The target was TrbM, a protein from Gammaproteobacteria: MKKTLLSTAFLCITASVSVPAQADNACKVVICLFGKMTGTSGGAGCHSAEKQFFSLNAFKKREHFNPAKTFALRQAFLGECIEADPATVSQVLSQFGRIRG

The starting binder was this nanobody: EVQLVESGGGQVETGGSLRLSCQASGSTDSIAFEAWFRQRPGKEREFVATIFVGNGITTYGSSVKGRFTISRDNAKSTVYLQMNSLKPEDTAVYYCYATSSGGESWGQGTQVTVSS

Co-folded model of the target and the binder:
């Protein structure tokens, strides 16, 4: 009895793409905001990352901006970049974590 | 637009060293920063190191800081990753990344395998 396991040469196809990893997206945000903090441009590739970060805004009742909750949201988001240097993340949040985007 | 080609991957023993290169071509004058990411087996892609072209500032992933050094030859539009004191957990596909006026670009990746 021949078992033809054509182990499907999956041509490595996983082209069905899996969503790009969320962790590398948060890491791009950390990088782009760190560059902004040090006074350098991250270029057009950072526009989306900056928008994403500054779009994280929390509000109290009646849509009053809440800086403390905004900081918490942004801290949680940057924490998705597990490899980020904690000092870098802390500096970014110190400068940008509480400002309305 | 920018195209990125990595080289320098291979197999090395624990404690060894490798140097990765990433050659950029195309609209390279518009590159704002370059970085290395890696994807370890069974894990999501993760940050390794970055260098900003404008001011030369670097930052590193916490697991590689002190062992890896990113550098750039601006004249050649080439970024390097010097990897020292390699560990089995550094086994991954390493990807070069750049941002430019055309957005972002990724290389195809180069395999690094660290044997015990």
């Amino acid at each position: 009895m021949k078992k033809t396991l054509l182990s499907t040469a999956f041509l490595c196809i996983t082209a069905s793409v899996s969503v790009p990893a969320q962790a590398d997206n948060a890491c791009k945000v950390v990088i782009c905001l760190f560059g902004k903090m040090t006074g350098t441009s991250g270029g057009a590739g950072c526009h989306s990352a900056e928008k994403q970060f500054f779009s994280l805004n929390a509000f109290k009742k009646r849509e009053h901006f809440n800086p403390a909750k905004t900081f918490a949201l942004r801290q949680a988001f940057l924490g998705e970049c597990i490899e980020a240097d904690p000092a870098t993340v802390s500096q970014v949040l110190s400068q940008f974590g509480r400002i309305r985007g | 637009e920018v195209q990125l080609v990595e080289s320098g991957g291979g197999q090395v023993e624990t404690g060894g060293s490798l140097r990765l290169s990433c050659q950029a071509s195309g609209s390279t004058d518009s590159i704002a920063f370059e970085a290395w990411f890696r994807q370890r087996p069974g894990k999501e892609r993760e940050f390794v190191a970055t260098i900003f072209v404008g001011n030369g500032i670097t930052t590193y992933g916490s697991s590689v800081k002190g062992r890896f050094t990113i550098s750039r030859d601006n004249a050649k539009s080439t970024v390097y990753l010097q990897m020292n004191s390699l560990k089995p957990e550094d086994t991954a596909v390493y990807y070069c990344y750049a941002t430019s006026s055309g957005g972002e670009s990724w290389g195809q990746g180069t395999q690094v395998t660290v044997s015990s």

Let's begin with the site. On the target, a helix presented Asp24, Lys28, Ile31 and Phe34, then led through Thr38 into a glycine-rich stretch, while Glu83 and Asp85 formed an acidic patch. The nanobody met this surface with its framework and its three binding loops, the CDRs. Numbering is sequential along each chain, not by an antibody scheme.

All the structures and binding effects that follow were computed, not measured at the bench. Each design was built on, and compared with, the best so far: the incumbent.

## Design 1

Thr99→Tyr changed a CDR3 residue that hydrogen-bonded to the target's Gly42 backbone and rested against Gly45. The predicted effect was strongly negative. No reliable pose emerged, perhaps because an aromatic ring was too bulky so close to the target's backbone.

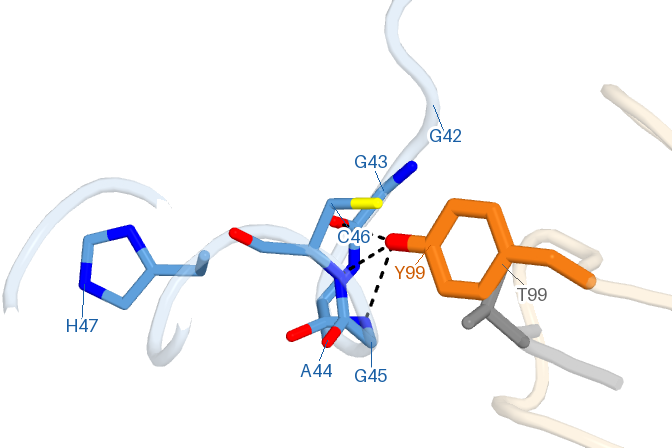
Thr99→Tyr, with the old side chain in gray, the new one in orange and target residues Gly42 to His47 in blue. Only one of the repeated predictions is pictured each time, with dashes for its possible hydrogen bonds; the discussion ignores those that don't recur across predictions.

## Design 2

Thr99→Ile replaced the same threonine beside the target's Gly42 and Gly45. It came out ahead in the prediction and became the incumbent. Isoleucine gave up the hydrogen bond but packed against target Lys28 as well as Gly45, and the framework gained contacts with target Ile82. A compact, branched hydrocarbon probably suited lysine's nonpolar stem.

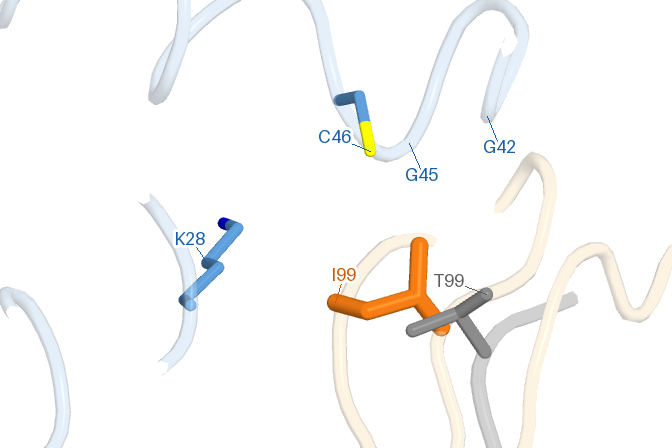
Thr99→Ile with target Lys28, Gly42, Gly45 and Cys46.

## Design 3

Ile99→Arg put a charge where isoleucine had touched the target's Lys28 and Gly45. Predicted affinity fell sharply. Arginine hydrogen-bonded to the Gly45 backbone but lay near Lys28, where like charges probably repelled, and the contacts with target Ile82 disappeared.

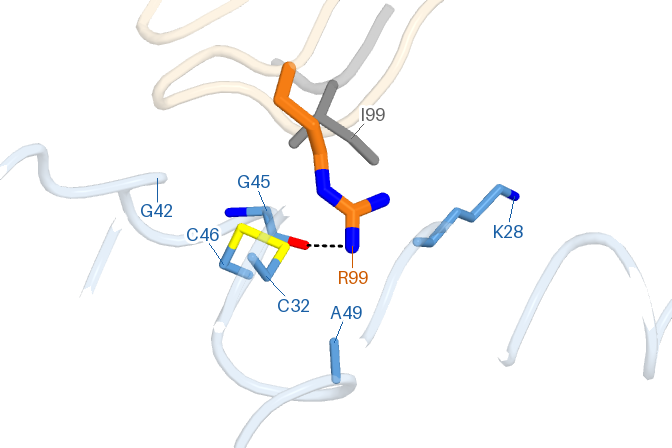
Ile99→Arg with target residues including Lys28 and Gly45.

## Design 4

Ile99→Lys again replaced the isoleucine against target Lys28 and Gly45. This design came out far behind in the prediction. Lysine reached the target's Gly45 and Cys46, but the binder shifted and lost target Ile82. Long, positive side chains seemed ill suited here.

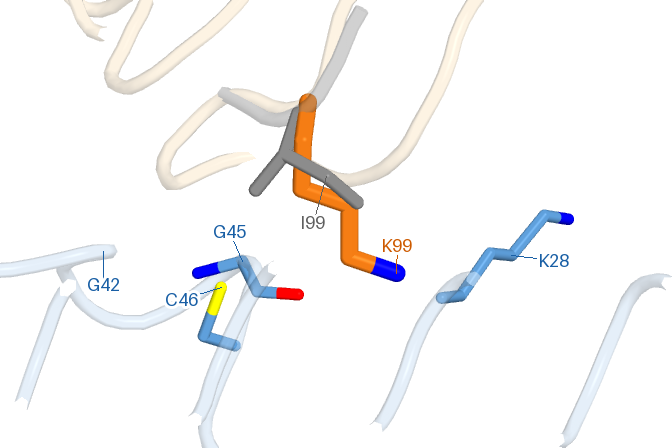
Ile99→Lys with target Lys28, Gly42, Gly45 and Cys46.

## Design 5

In CDR2, Thr50→Ile enlarged a residue lying against target Ile31. The edit was predicted to be highly deleterious. The complex could not be modelled with confidence, so crowding or a missing hydroxyl remained only guesses.

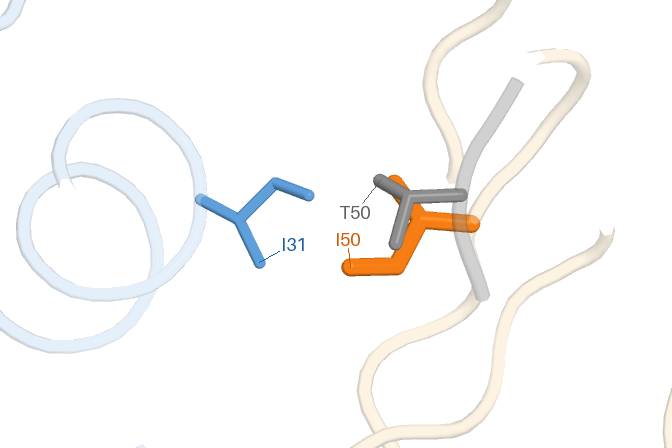
Thr50→Ile with target Ile31.

## Design 6

Ser101→Ala removed a hydroxyl from a CDR3 residue that grazed the target's Ala44 and Gly45. The predicted effect was neutral, and serine stayed. Alanine made the same faint contact, suggesting that the hydroxyl contributed little.

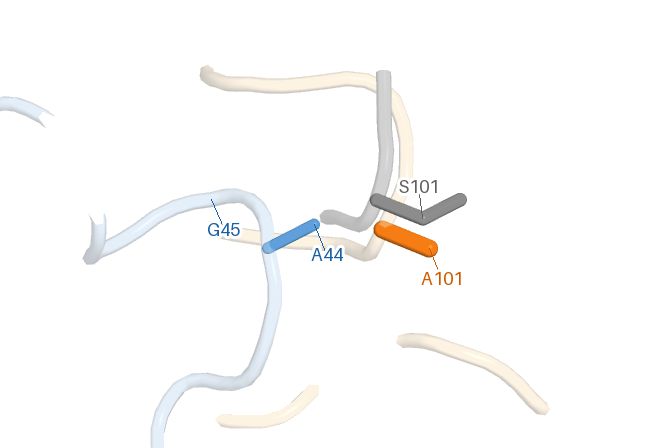
Ser101→Ala with target Ala44 and Gly45.

## Design 7

Glu104→Asp shortened a CDR3 acid that, in the incumbent, only brushed target Lys28. Predicted affinity rose, and the edit was kept. Aspartate packed against Lys28 and formed a salt bridge with it. Notice that the charge was unchanged: the shorter side chain apparently placed it better.

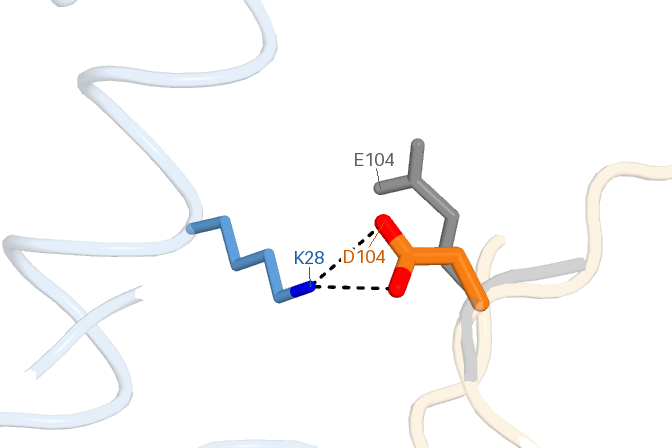
Glu104→Asp with target Lys28.

## Design 8

Ser101→Ile + Asp104→Ser altered both the light contact with target Ala44 and Gly45 and the salt bridge to Lys28. The pair landed far behind in the prediction, with no trustworthy pose. Losing the charge was a plausible cause, though the bulkier isoleucine could have contributed.

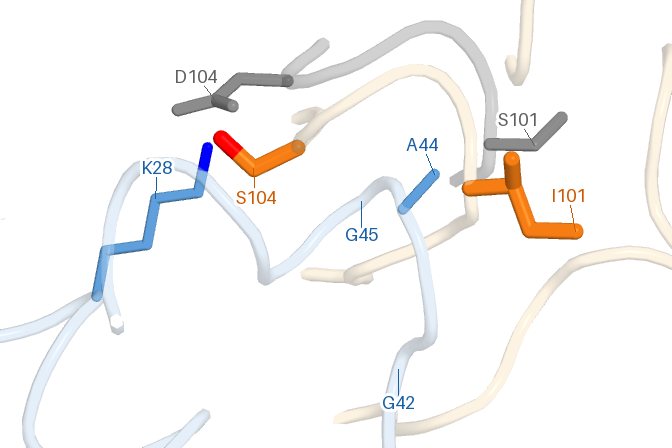
Ser101→Ile + Asp104→Ser with target Lys28, Gly42, Ala44 and Gly45.

## Design 9

Ala35→Gly trimmed a CDR1 residue with no consistent target contact. Predicted affinity held about level, so alanine remained. Glycine made no consistent contact either, and although the binder's Phe33 touched more of the target, that brought no evident gain.

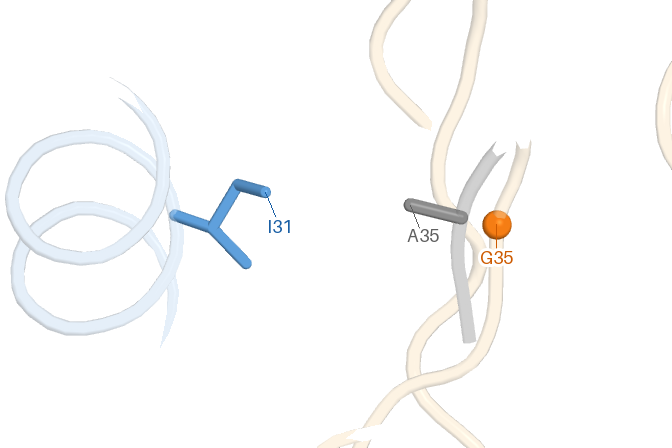
Ala35→Gly with target Ile31.

## Design 10

Asp29→Ser + Phe52→Gln changed a CDR1 residue outside the interface and a CDR2 ring lying on the target's Ile31, Phe34, Gly35 and Thr40. The predicted effect was positive, and both edits were carried forward. Ser29 stayed out of steady contact, while Gln52 hydrogen-bonded to target Thr38 and Thr40, and the binder's Phe33 packed more broadly. An amide plausibly suited those threonines, but neither edit was tested alone.

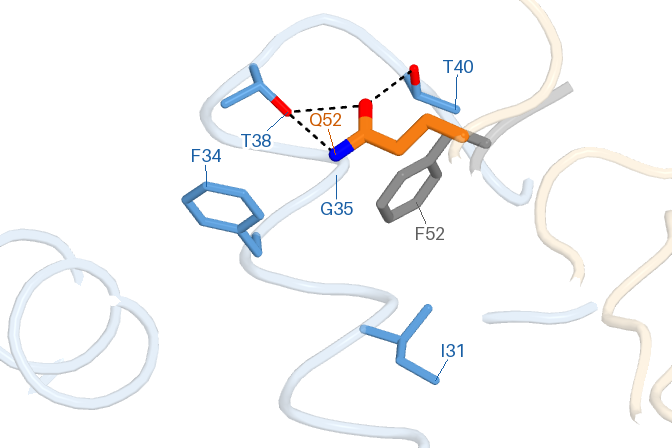
Phe52→Gln with target Ile31, Phe34, Gly35, Thr38 and Thr40.

## Design 11

Ser101→Asn revisited the serine skimming target Ala44 and Gly45. It was predicted to be neutral and was not kept. Asparagine only brushed the target from Gly42 to Gly45, probably too lightly to matter.

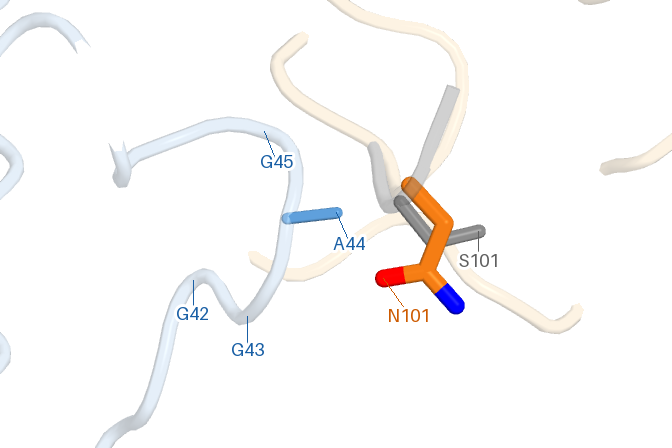
Ser101→Asn with target Gly42 to Gly45.

## Design 12

Ala35→Leu + Ile57→Ser replaced an alanine now just touching target Ile31 and a CDR2 isoleucine resting on target Thr38. Predicted affinity fell. Leu35 packed against Ile31, but Ser57 merely grazed target Phe34, and the binder's Thr59, Ile99 and Asp104 each lost some packing. Leucine may have displaced its neighbours, or serine may have been too small.

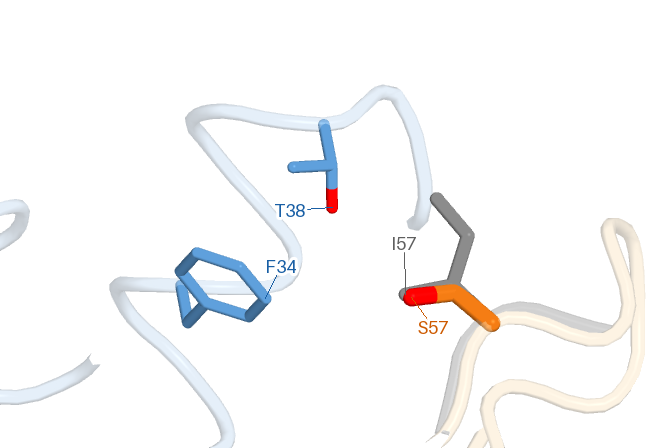
Ile57→Ser with target Phe34 and Thr38.

## Design 13

Ala32→Ser added a hydroxyl where CDR1 lightly met the target's Thr40, Ser41 and Gly42. The prediction hardly moved, and the incumbent stood. Serine hydrogen-bonded to the Ser41 backbone, perhaps only replacing a bond to water.

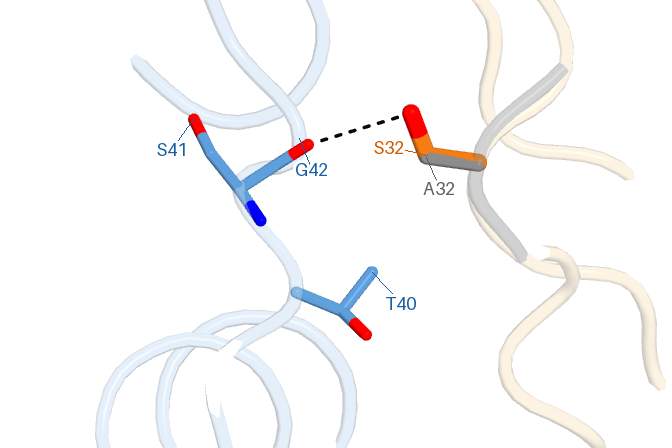
Ala32→Ser with target Thr40, Ser41 and Gly42.

## Design 14

Ile57→Thr + Asp104→Ser changed the residues holding target Thr38 and Lys28, respectively. Predicted affinity dropped steeply, and the binder could not be placed reliably. Design 8 had shared Ser104, which pointed toward the missing salt bridge without isolating it.

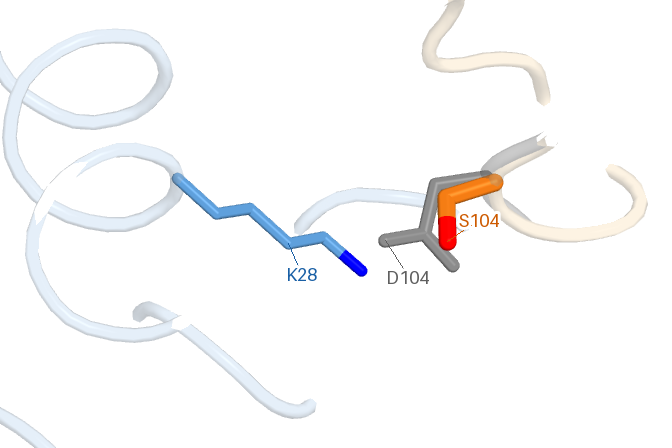
Asp104→Ser, laid onto the earlier design's pose, with target Lys28.

## Design 15

Ala32→Ser + Gln52→Leu replaced the alanine near target Thr40 to Gly42 and the glutamine bonded to target Thr38 and Thr40. The pair came out about even in the prediction and was not adopted. Ser32 bonded to the target's Gly42 backbone, while Leu52 lay against its Phe34, Gly35 and Thr38. Packing apparently could stand in for glutamine's hydrogen bonds.

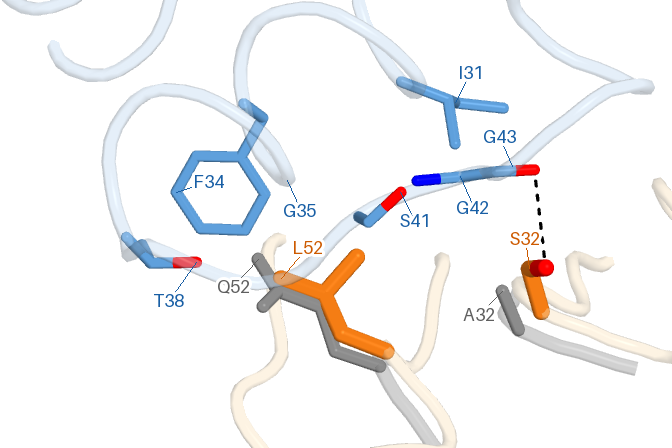
Ala32→Ser + Gln52→Leu with target residues including Phe34, Gly35, Thr38 and Gly42.

## Design 16

Ile57→Leu + Gly103→Asp altered the contact with target Thr38 and a CDR3 glycine just reaching target Gly45. The predicted effect was neutral, leaving the incumbent in place. Leucine still covered Thr38 and Asp103 found no stable partner, which probably explained the tie.

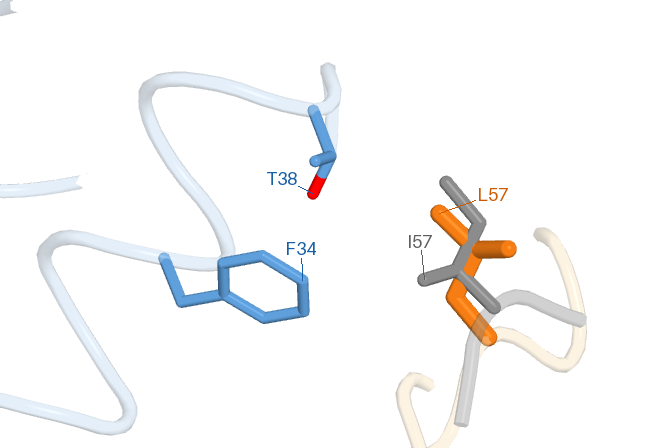
Ile57→Leu with target Phe34 and Thr38.

## Design 17

Phe33→Asn + Ser101→Leu replaced a CDR1 ring nestled among the target's Ile31, Cys32, Gly35, Thr40, Gly42 and Cys46, along with the serine near its Ala44 and Gly45. The combination was predicted to be severely deleterious. Asn33 kept only Ile31 and a hydrogen bond to the Gly42 backbone, Leu101 met Ala44, and the binder's Arg45 lost its salt bridge to target Asp24. Losing the ring's broad packing seemed the likelier cause, though Leu101 was never tested separately.

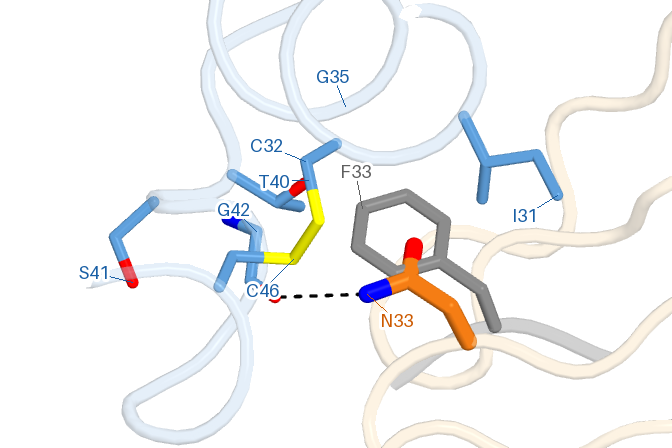
Phe33→Asn with target residues including Ile31, Cys32, Gly42 and Cys46.

## Design 18

Phe33→Leu + Asp104→Asn exchanged that same ring and the acid paired with target Lys28. The predicted effect was large and negative, with no dependable pose. Leucine kept the hydrophobicity and asparagine the shape, suggesting that the ring, the charge or both mattered.

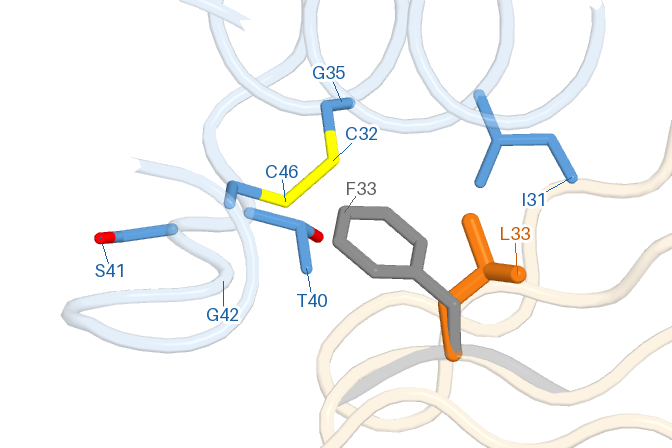
Phe33→Leu, laid onto the earlier design's pose, with target residues including Ile31, Cys32 and Cys46.

## What this target wanted

Design 10 was the overall best, far ahead of the start in the prediction. It carried Asp29→Ser + Phe52→Gln + Thr99→Ile + Glu104→Asp.

Its sequence was: EVQLVESGGGQVETGGSLRLSCQASGSTSSIAFEAWFRQRPGKEREFVATIQVGNGITTYGSSVKGRFTISRDNAKSTVYLQMNSLKPEDTAVYYCYAISSGGDSWGQGTQVTVSS

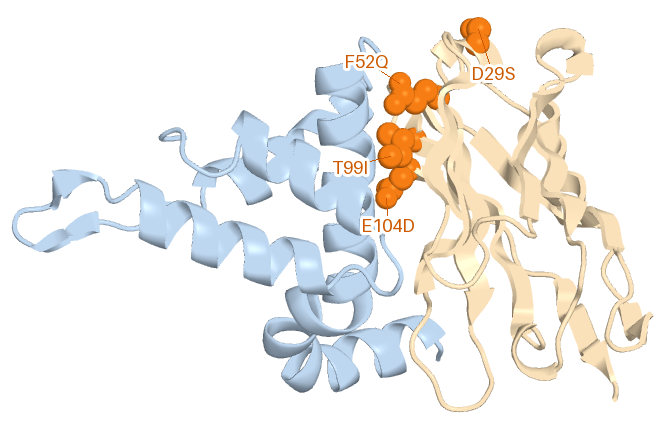
The final complex, with the target in pale blue, the binder in pale orange and side chains differing from the start as orange spheres.

So what should you take away? The clearest predicted preferences, each from a single edit, were a compact hydrophobic isoleucine at binder position 99 and a short acid at 104, both meeting target Lys28. The predictions also favored keeping Phe33 between the target's helix and glycine-rich stretch. Near target Thr38, they accepted glutamine or leucine at 52 and isoleucine or leucine at 57, though the evidence for 33, 52 and 57 came from paired edits.

The framework supplied further contacts that no edit tested, including Arg45 with target Asp24, Lys65 with target Asp85, and backbone hydrogen bonds to target Ile82 and Glu83. Small changes at binder positions 32, 35 and 101 made little predicted difference. The predictions disfavored tyrosine or a long positive side chain at 99, isoleucine in place of Thr50, and every combination tried that removed the ring at 33 or the negative charge at 104.